# Fitting a nanobody to the strands of SecB

How does a binder grip a surface that is both greasy and charged? This site on SecB, a preprotein translocase subunit from Bacillaceae, consists mostly of strands where hydrophobic side chains lie among lysines, arginines and glutamates. A nanobody must cover the former without stranding the latter away from water. Every structure here is computed, and every gain, loss or tie is an estimate rather than a measurement.

Target: MDNHQAYELYVLAKTNIQLKEASLESVHIDKIKPLQNGKYMNEIIFGKRLELINEKEIDAFLRTVVNSREEDSGDVVLKIEIIYRGRFVTKTSISKQQLEHWTDIQTVPQLLPYTRSLIASLTSHMSIAPIVLPTMDILESLKLNHENQSVGE

Starting nanobody: QVQLQESGGGLEQAGDSLRLSCAASGLTSSTYTMGWFRQAPGKEREFVAYISSSGSSIYYTNSVKGRFTISRDNAKNTVYLQMNSLKPEDTAVYYCARIDGWTGFTTADMWDYWGQGTQVTVSS

Co-folded model of the target and the binder:
Amino acid sequence: MDNHQAYELYVLAKTNIQLKEASLESVHIDKIKPLQNGKYMNEIIFGKRLELINEKEIDAFLRTVVNSREEDSGDVVLKIEIIYRGRFVTKTSISKQQLEHWTDIQTVPQLLPYTRSLIASLTSHMSIAPIVLPTMDILESLKLNHENQSVGE
Amino acid sequence: QVQLQESGGGLEQAGDSLRLSCAASGLTSSTYTMGWFRQAPGKEREFVAYISSSGSSIYYTNSVKGRFTISRDNAKNTVYLQMNSLKPEDTAVYYCARIDGWTGFTTADMWDYWGQGTQVTVSS
């Protein structure tokens, strides 16, 4: 499945919620050791937080932590933490639990592109190859939540 | 303030079942995630499973999927790990952990509160 097909699945899912805005909440960069010529491995970790605003609006926060490690030593040389907020709104009446459920499923797929763009931009100003978050995280999230019989969830 | 106490560890045979409990006290937040980590001798703590305070977000590491079940009892402030079809590689000290506000984290350094651990030993 390519990215065009994944985007079409967003549309075809006919979600009860829409991302109305995305905004950067925080950025932290900690250069722990001097960056040198060498091989680095990136560990990428996602966390989510939901804050209900009212019966039709909910904020989702995507916290992304990137640890870059020297391949030989395993030492962390760079740590990046980004929190992005997305305001999601429902068009229809749904329960609080359902609003939280749909928003939790949508948090990574809808906020990851903003985070990916920012991390690539930030790291391109450093003496290392830019760090690009994998696009397969979006596809993997859709596949795990969207089995052959779960269309519409 | 937050205190976590594990119980239920022991010596089991491969293929057996065991249930771990984690009692929590001193809780001040209604939004949190509880989890289990384990540490085999000479290894780093590794993620096993988590469950959010609402129960709506549950996740397992691949090696325990289908064998382990995490659950919670809100009235008792207790989280359980039901471990079925135990294997010798499940031998480890099992730690209960908590993080306030966030779900989805699977690395030990992201978690705020830890219990003292309970030993699980699985013989072949």

Numbering runs sequentially along each chain, not by an antibody scheme. All swaps are in the binder, and they carry forward only when a variant beats the running best, initially the starting nanobody.

## 1. G101V and D109E

Would G101V with D109E count as affinity-maturing?

Prediction: No, it erodes affinity severely. In the binder's CDR3 loop, G101 grazes target K48 and R49, while D109 grazes target N67 and K79. The variant has no reliable pose. Valine may stiffen the loop, or glutamate may overreach.

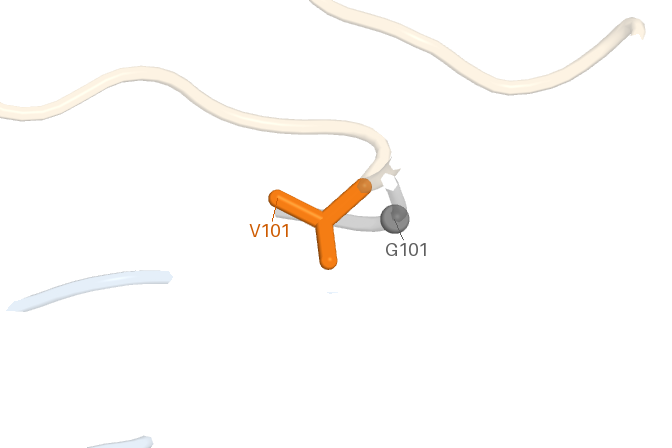
G101V is overlaid on the earlier pose, with no target residue close enough to draw; close-ups show old side chains gray, new ones orange and target residues blue. Dashes in these pictures mark polar contacts in a single prediction; the text follows the consensus of the predictions, so the two can differ.

## 2. I99L and D112T

Could I99L with D112T give a tighter hold?

Prediction: No, a much looser hold. Neither original CDR3 residue touches the target steadily, yet the modelled placement becomes uncertain. Contacts do not explain this; one or both may support the loop's shape.

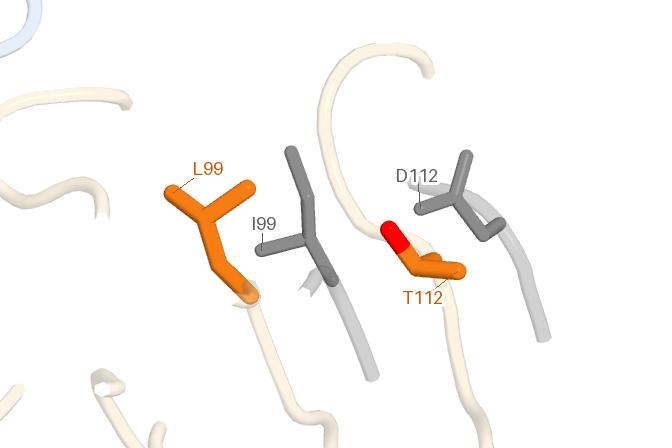
I99L and D112T are shown, with no target residue close enough to draw.

## 3. D100E and T107S

Claim: the D100E, T107S variant outbinds the running best. Agree or disagree?

Prediction: Disagree; it binds far worse. In CDR3, D100 has no lasting target contact, while T107 rests against target I45. Serine lacks threonine's methyl group, which may weaken that packing, but the variant offers no trustworthy pose to check.

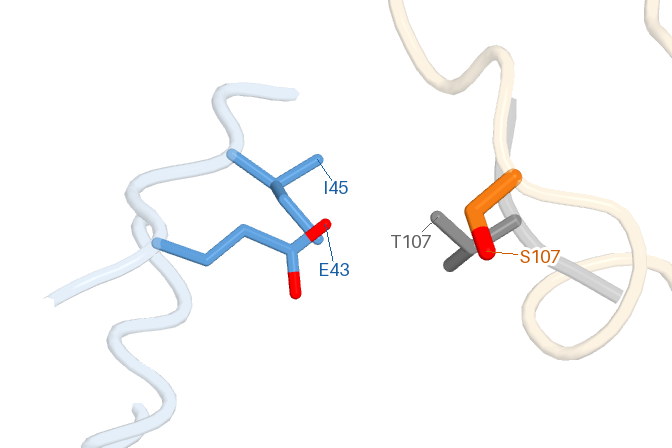
T107S is shown with target E43 and I45.

## 4. G104I and F105I

Consider G104I with F105I. Does the pair raise, lower or preserve binding?

Prediction: It lowers binding sharply. Binder G104 brushes target F46, and binder F105 lies across target I45, F46, G47 and R63. No clear docking emerges afterward. Two adjacent branched side chains may crowd this part of CDR3.

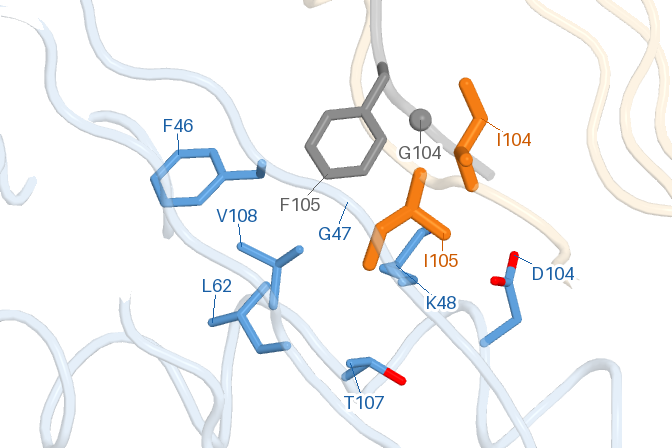
F105I and G104I are overlaid on the earlier pose, with target F46, G47, K48, L62, D104, T107 and V108.

## 5. D109E and M110Y

Does D109E with M110Y improve or worsen binding?

Prediction: It worsens binding. Binder D109 only skims target N67 and K79, while M110 packs against target V65. The variant's position is unresolved. A rigid ring may fit poorly where methionine can bend, though the longer acid could also contribute.

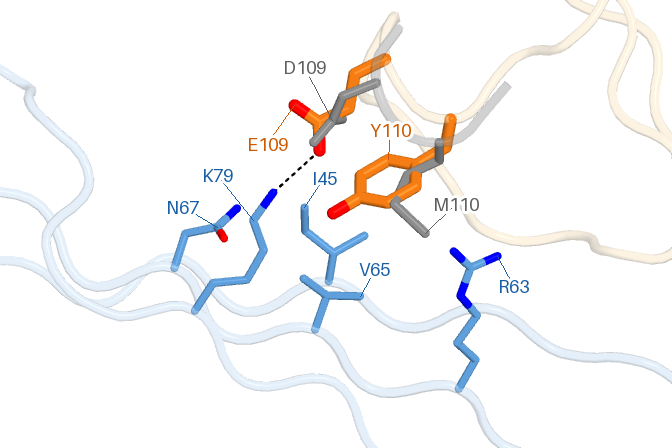
M110Y and D109E are shown with target I45, R63, V65, N67 and K79.

## 6. S56G and T107S

Would S56G with T107S mature affinity?

Prediction: No, affinity falls steeply. S56, in CDR2, makes no regular target contact, whereas binder T107 meets target I45. Again the pose is unreliable. Two losing variants now share T107S, which casts suspicion on the missing methyl without isolating it.

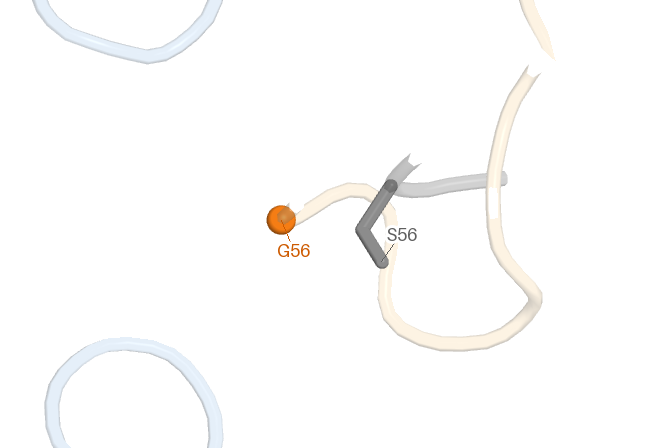
S56G is shown, with no target residue close enough to draw.

## 7. F105Q and D109Y

Could F105Q with D109Y tighten the grip?

Prediction: No, it loosens greatly. A polar amide replaces the binder's ring over target I45 and G47, and the acid near target K79 disappears. With no dependable pose, lost hydrophobic packing and lost charge attraction are both plausible causes.

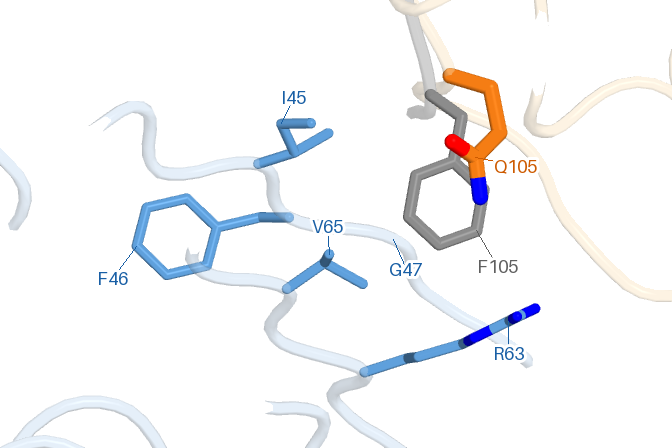
F105Q is overlaid on the earlier pose, with target I45, F46, G47, R63 and V65.

## 8. G101D and F105G

Claim: G101D with F105G makes a better binder. Agree or disagree?

Prediction: Disagree; it binds much worse and has no settled placement. An aspartate at binder position 101 could in principle attract target K48 and R49. Glycine at 105, however, removes the side chain covering target I45, F46, G47 and R63, probably leaving a gap.

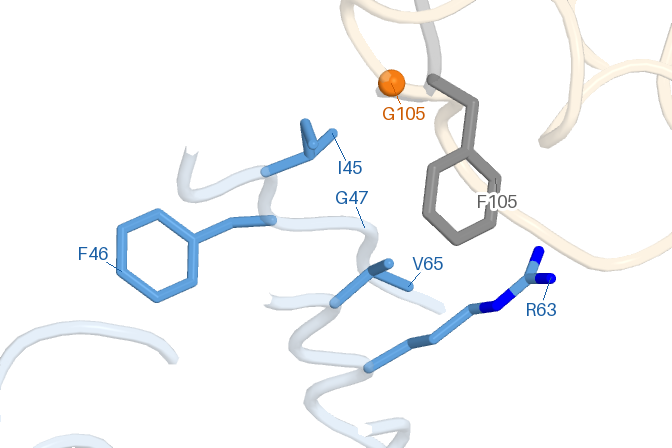
F105G is shown with target I45, F46, G47, R63 and V65.

## 9. T103I and G104S

Consider T103I with G104S. Does binding rise, fall or hold?

Prediction: It falls a long way. Binder T103 makes a backbone-to-backbone hydrogen bond with target K48, and G104 lightly touches target F46. Isoleucine keeps the necessary backbone atoms, but no convincing pose remains, so either swap may disturb their alignment.

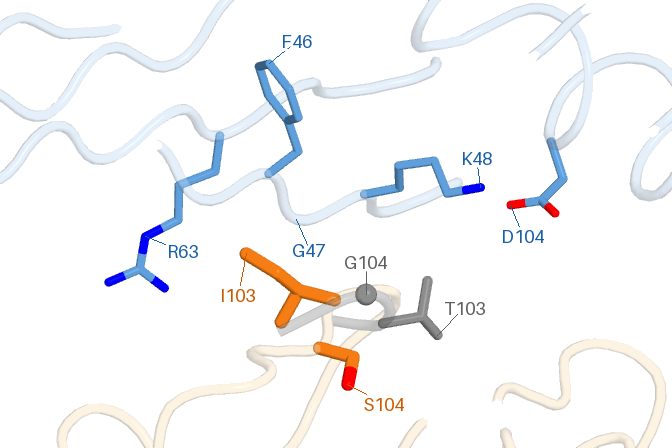
T103I and G104S are overlaid on the earlier pose, with target F46, G47, K48, R63 and D104.

## 10. F105M

Can you tell me whether F105M improves or worsens binding?

Prediction: It improves binding, and becomes the running best. The binder's methionine keeps the ring's packing on target G47 and R63 but gives up I45 and F46, so added contact does not explain the gain. A flexible, unbranched hydrophobic chain may settle more comfortably over the target's glycine and along the arginine's carbon stem.

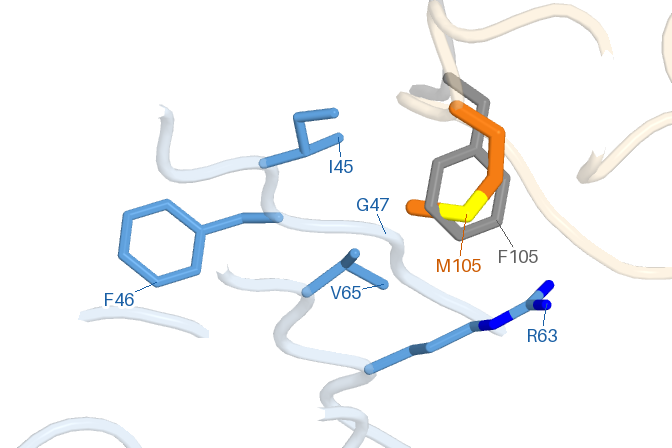
F105M is shown with target I45, F46, G47, R63 and V65.

## 11. T103D and T107I

Would T103D with T107I be an affinity-maturing change?

Prediction: No, it erodes affinity badly. In the running best, binder T103 hydrogen-bonds to the backbone of target K48, and T107 leans on target I45. The variant cannot be placed with confidence. Aspartate may upset the backbone pairing, or isoleucine may be too bulky.

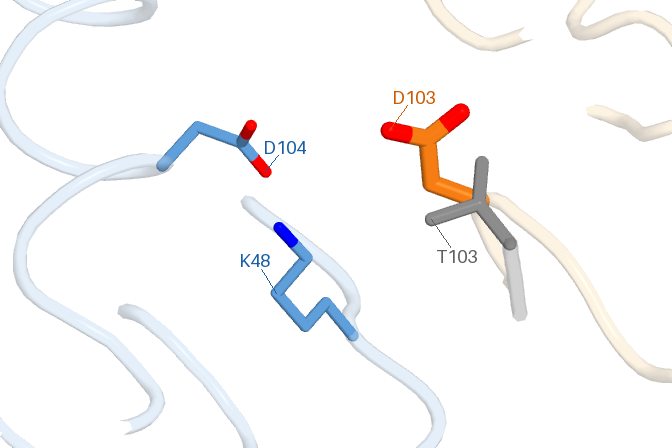
T103D is overlaid on the earlier pose, with target K48 and D104.

## 12. G104I

Could G104I alone give a tighter hold?

Prediction: No, a far looser one. Binder G104 sits just against target I45, F46 and G47, and with isoleucine the docking becomes doubtful. This swap is damaging by itself, suggesting that the loop needs glycine's small size or backbone freedom here.

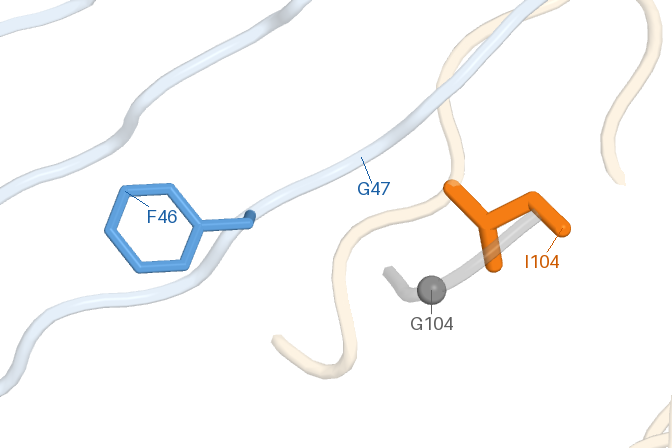
G104I is overlaid on the earlier pose, with target F46 and G47.

## 13. I58L

Claim: the I58L variant binds better than the running best. Agree or disagree?

Prediction: Disagree; it is about equal, so I58 stays. Either side chain at this CDR2 position packs against target G152, although binder Y60 loses its contact with target V151 in the variant. This spot seems to tolerate both hydrophobic shapes.

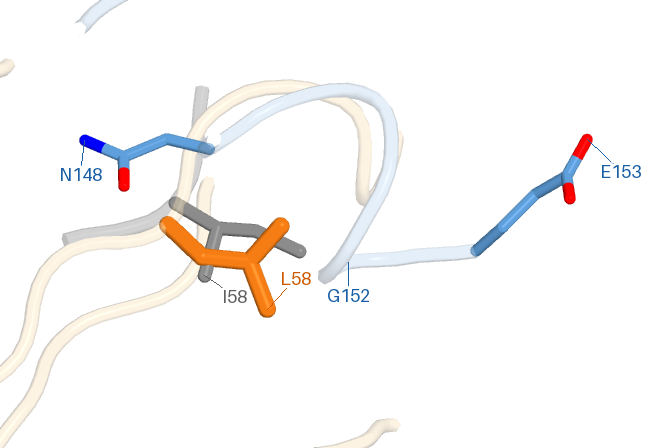
I58L is shown with target N148, G152 and E153.

## 14. G101N and M110T

Consider G101N with M110T. Is binding raised, lowered or preserved?

Prediction: It is raised, and both swaps join F105M in the running best. Binder N101 packs against target R49, which glycine only grazed. Binder T110 trades methionine's contacts with target I45 and V65 for R63, while binder M105 picks up V65. The shorter threonine may make room for M105, but neither swap can be credited alone.

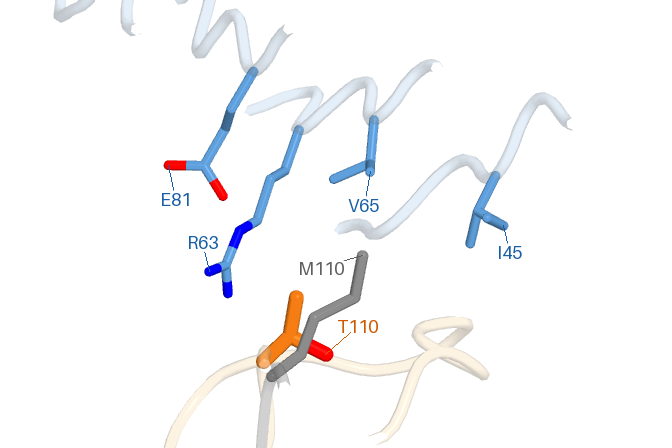
M110T is shown with target I45, R63, V65 and E81.

## 15. M105Y

Does M105Y improve or worsen binding?

Prediction: It worsens binding greatly, so methionine stays. Binder M105 now nestles among target I45, G47, R63 and V65, whereas tyrosine yields no credible pose. Phenylalanine also trails methionine here, suggesting that a rigid ring fits less well, and tyrosine's hydroxyl may add a burial cost.

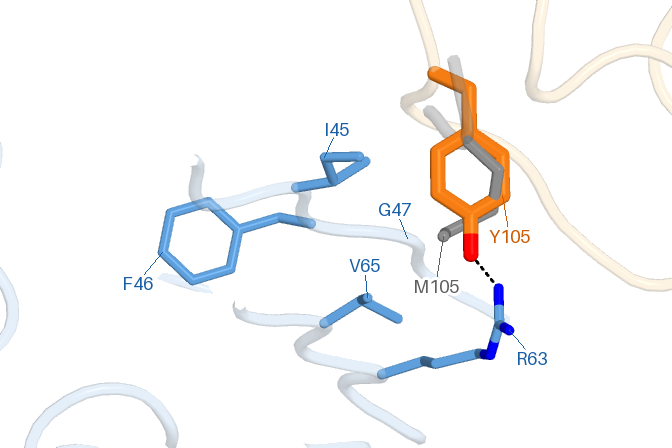
M105Y is shown with target I45, F46, G47, R63 and V65.

## What does this target want from a binder?

The best design overall carries G101N, F105M and M110T. It has a confidently modelled interface and is predicted to bind far better than the start.

Final nanobody: QVQLQESGGGLEQAGDSLRLSCAASGLTSSTYTMGWFRQAPGKEREFVAYISSSGSSIYYTNSVKGRFTISRDNAKNTVYLQMNSLKPEDTAVYYCARIDNWTGMTTADTWDYWGQGTQVTVSS

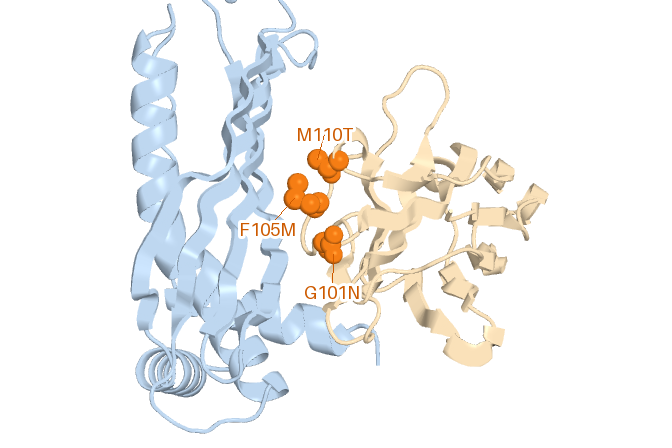
The final complex is shown with the target pale blue, the binder pale orange and side chains that differ from the start as orange spheres.

The predictions favor a CDR3 that lies closely along the target's strands. Binder W102, never swapped, spreads its large ring over target G47, K48, R49, F61, R63 and I83. Beside it, T103 pairs with the backbone of target K48, and position 104 appears to need glycine. Position 105 does best with flexible, hydrophobic methionine, covering target I45, G47, R63 and V65. Modest polar residues suit the surrounding positions: binder N101 against target R49, T107 against target I45 and T110 against target R63.

The modelled interface also has salt bridges from binder D109 to target K79 and from framework E44 to target R69. Binder Y59 and Y60 pack on the target's helical N148 and V151, respectively.

The predictions argue most directly against isoleucine at binder position 104 and tyrosine at 105. They also discourage changing T103, T107 or D109, although that evidence comes only from paired swaps. Even CDR3 residues that make no steady target contact deserve caution, since they may hold the loop in shape.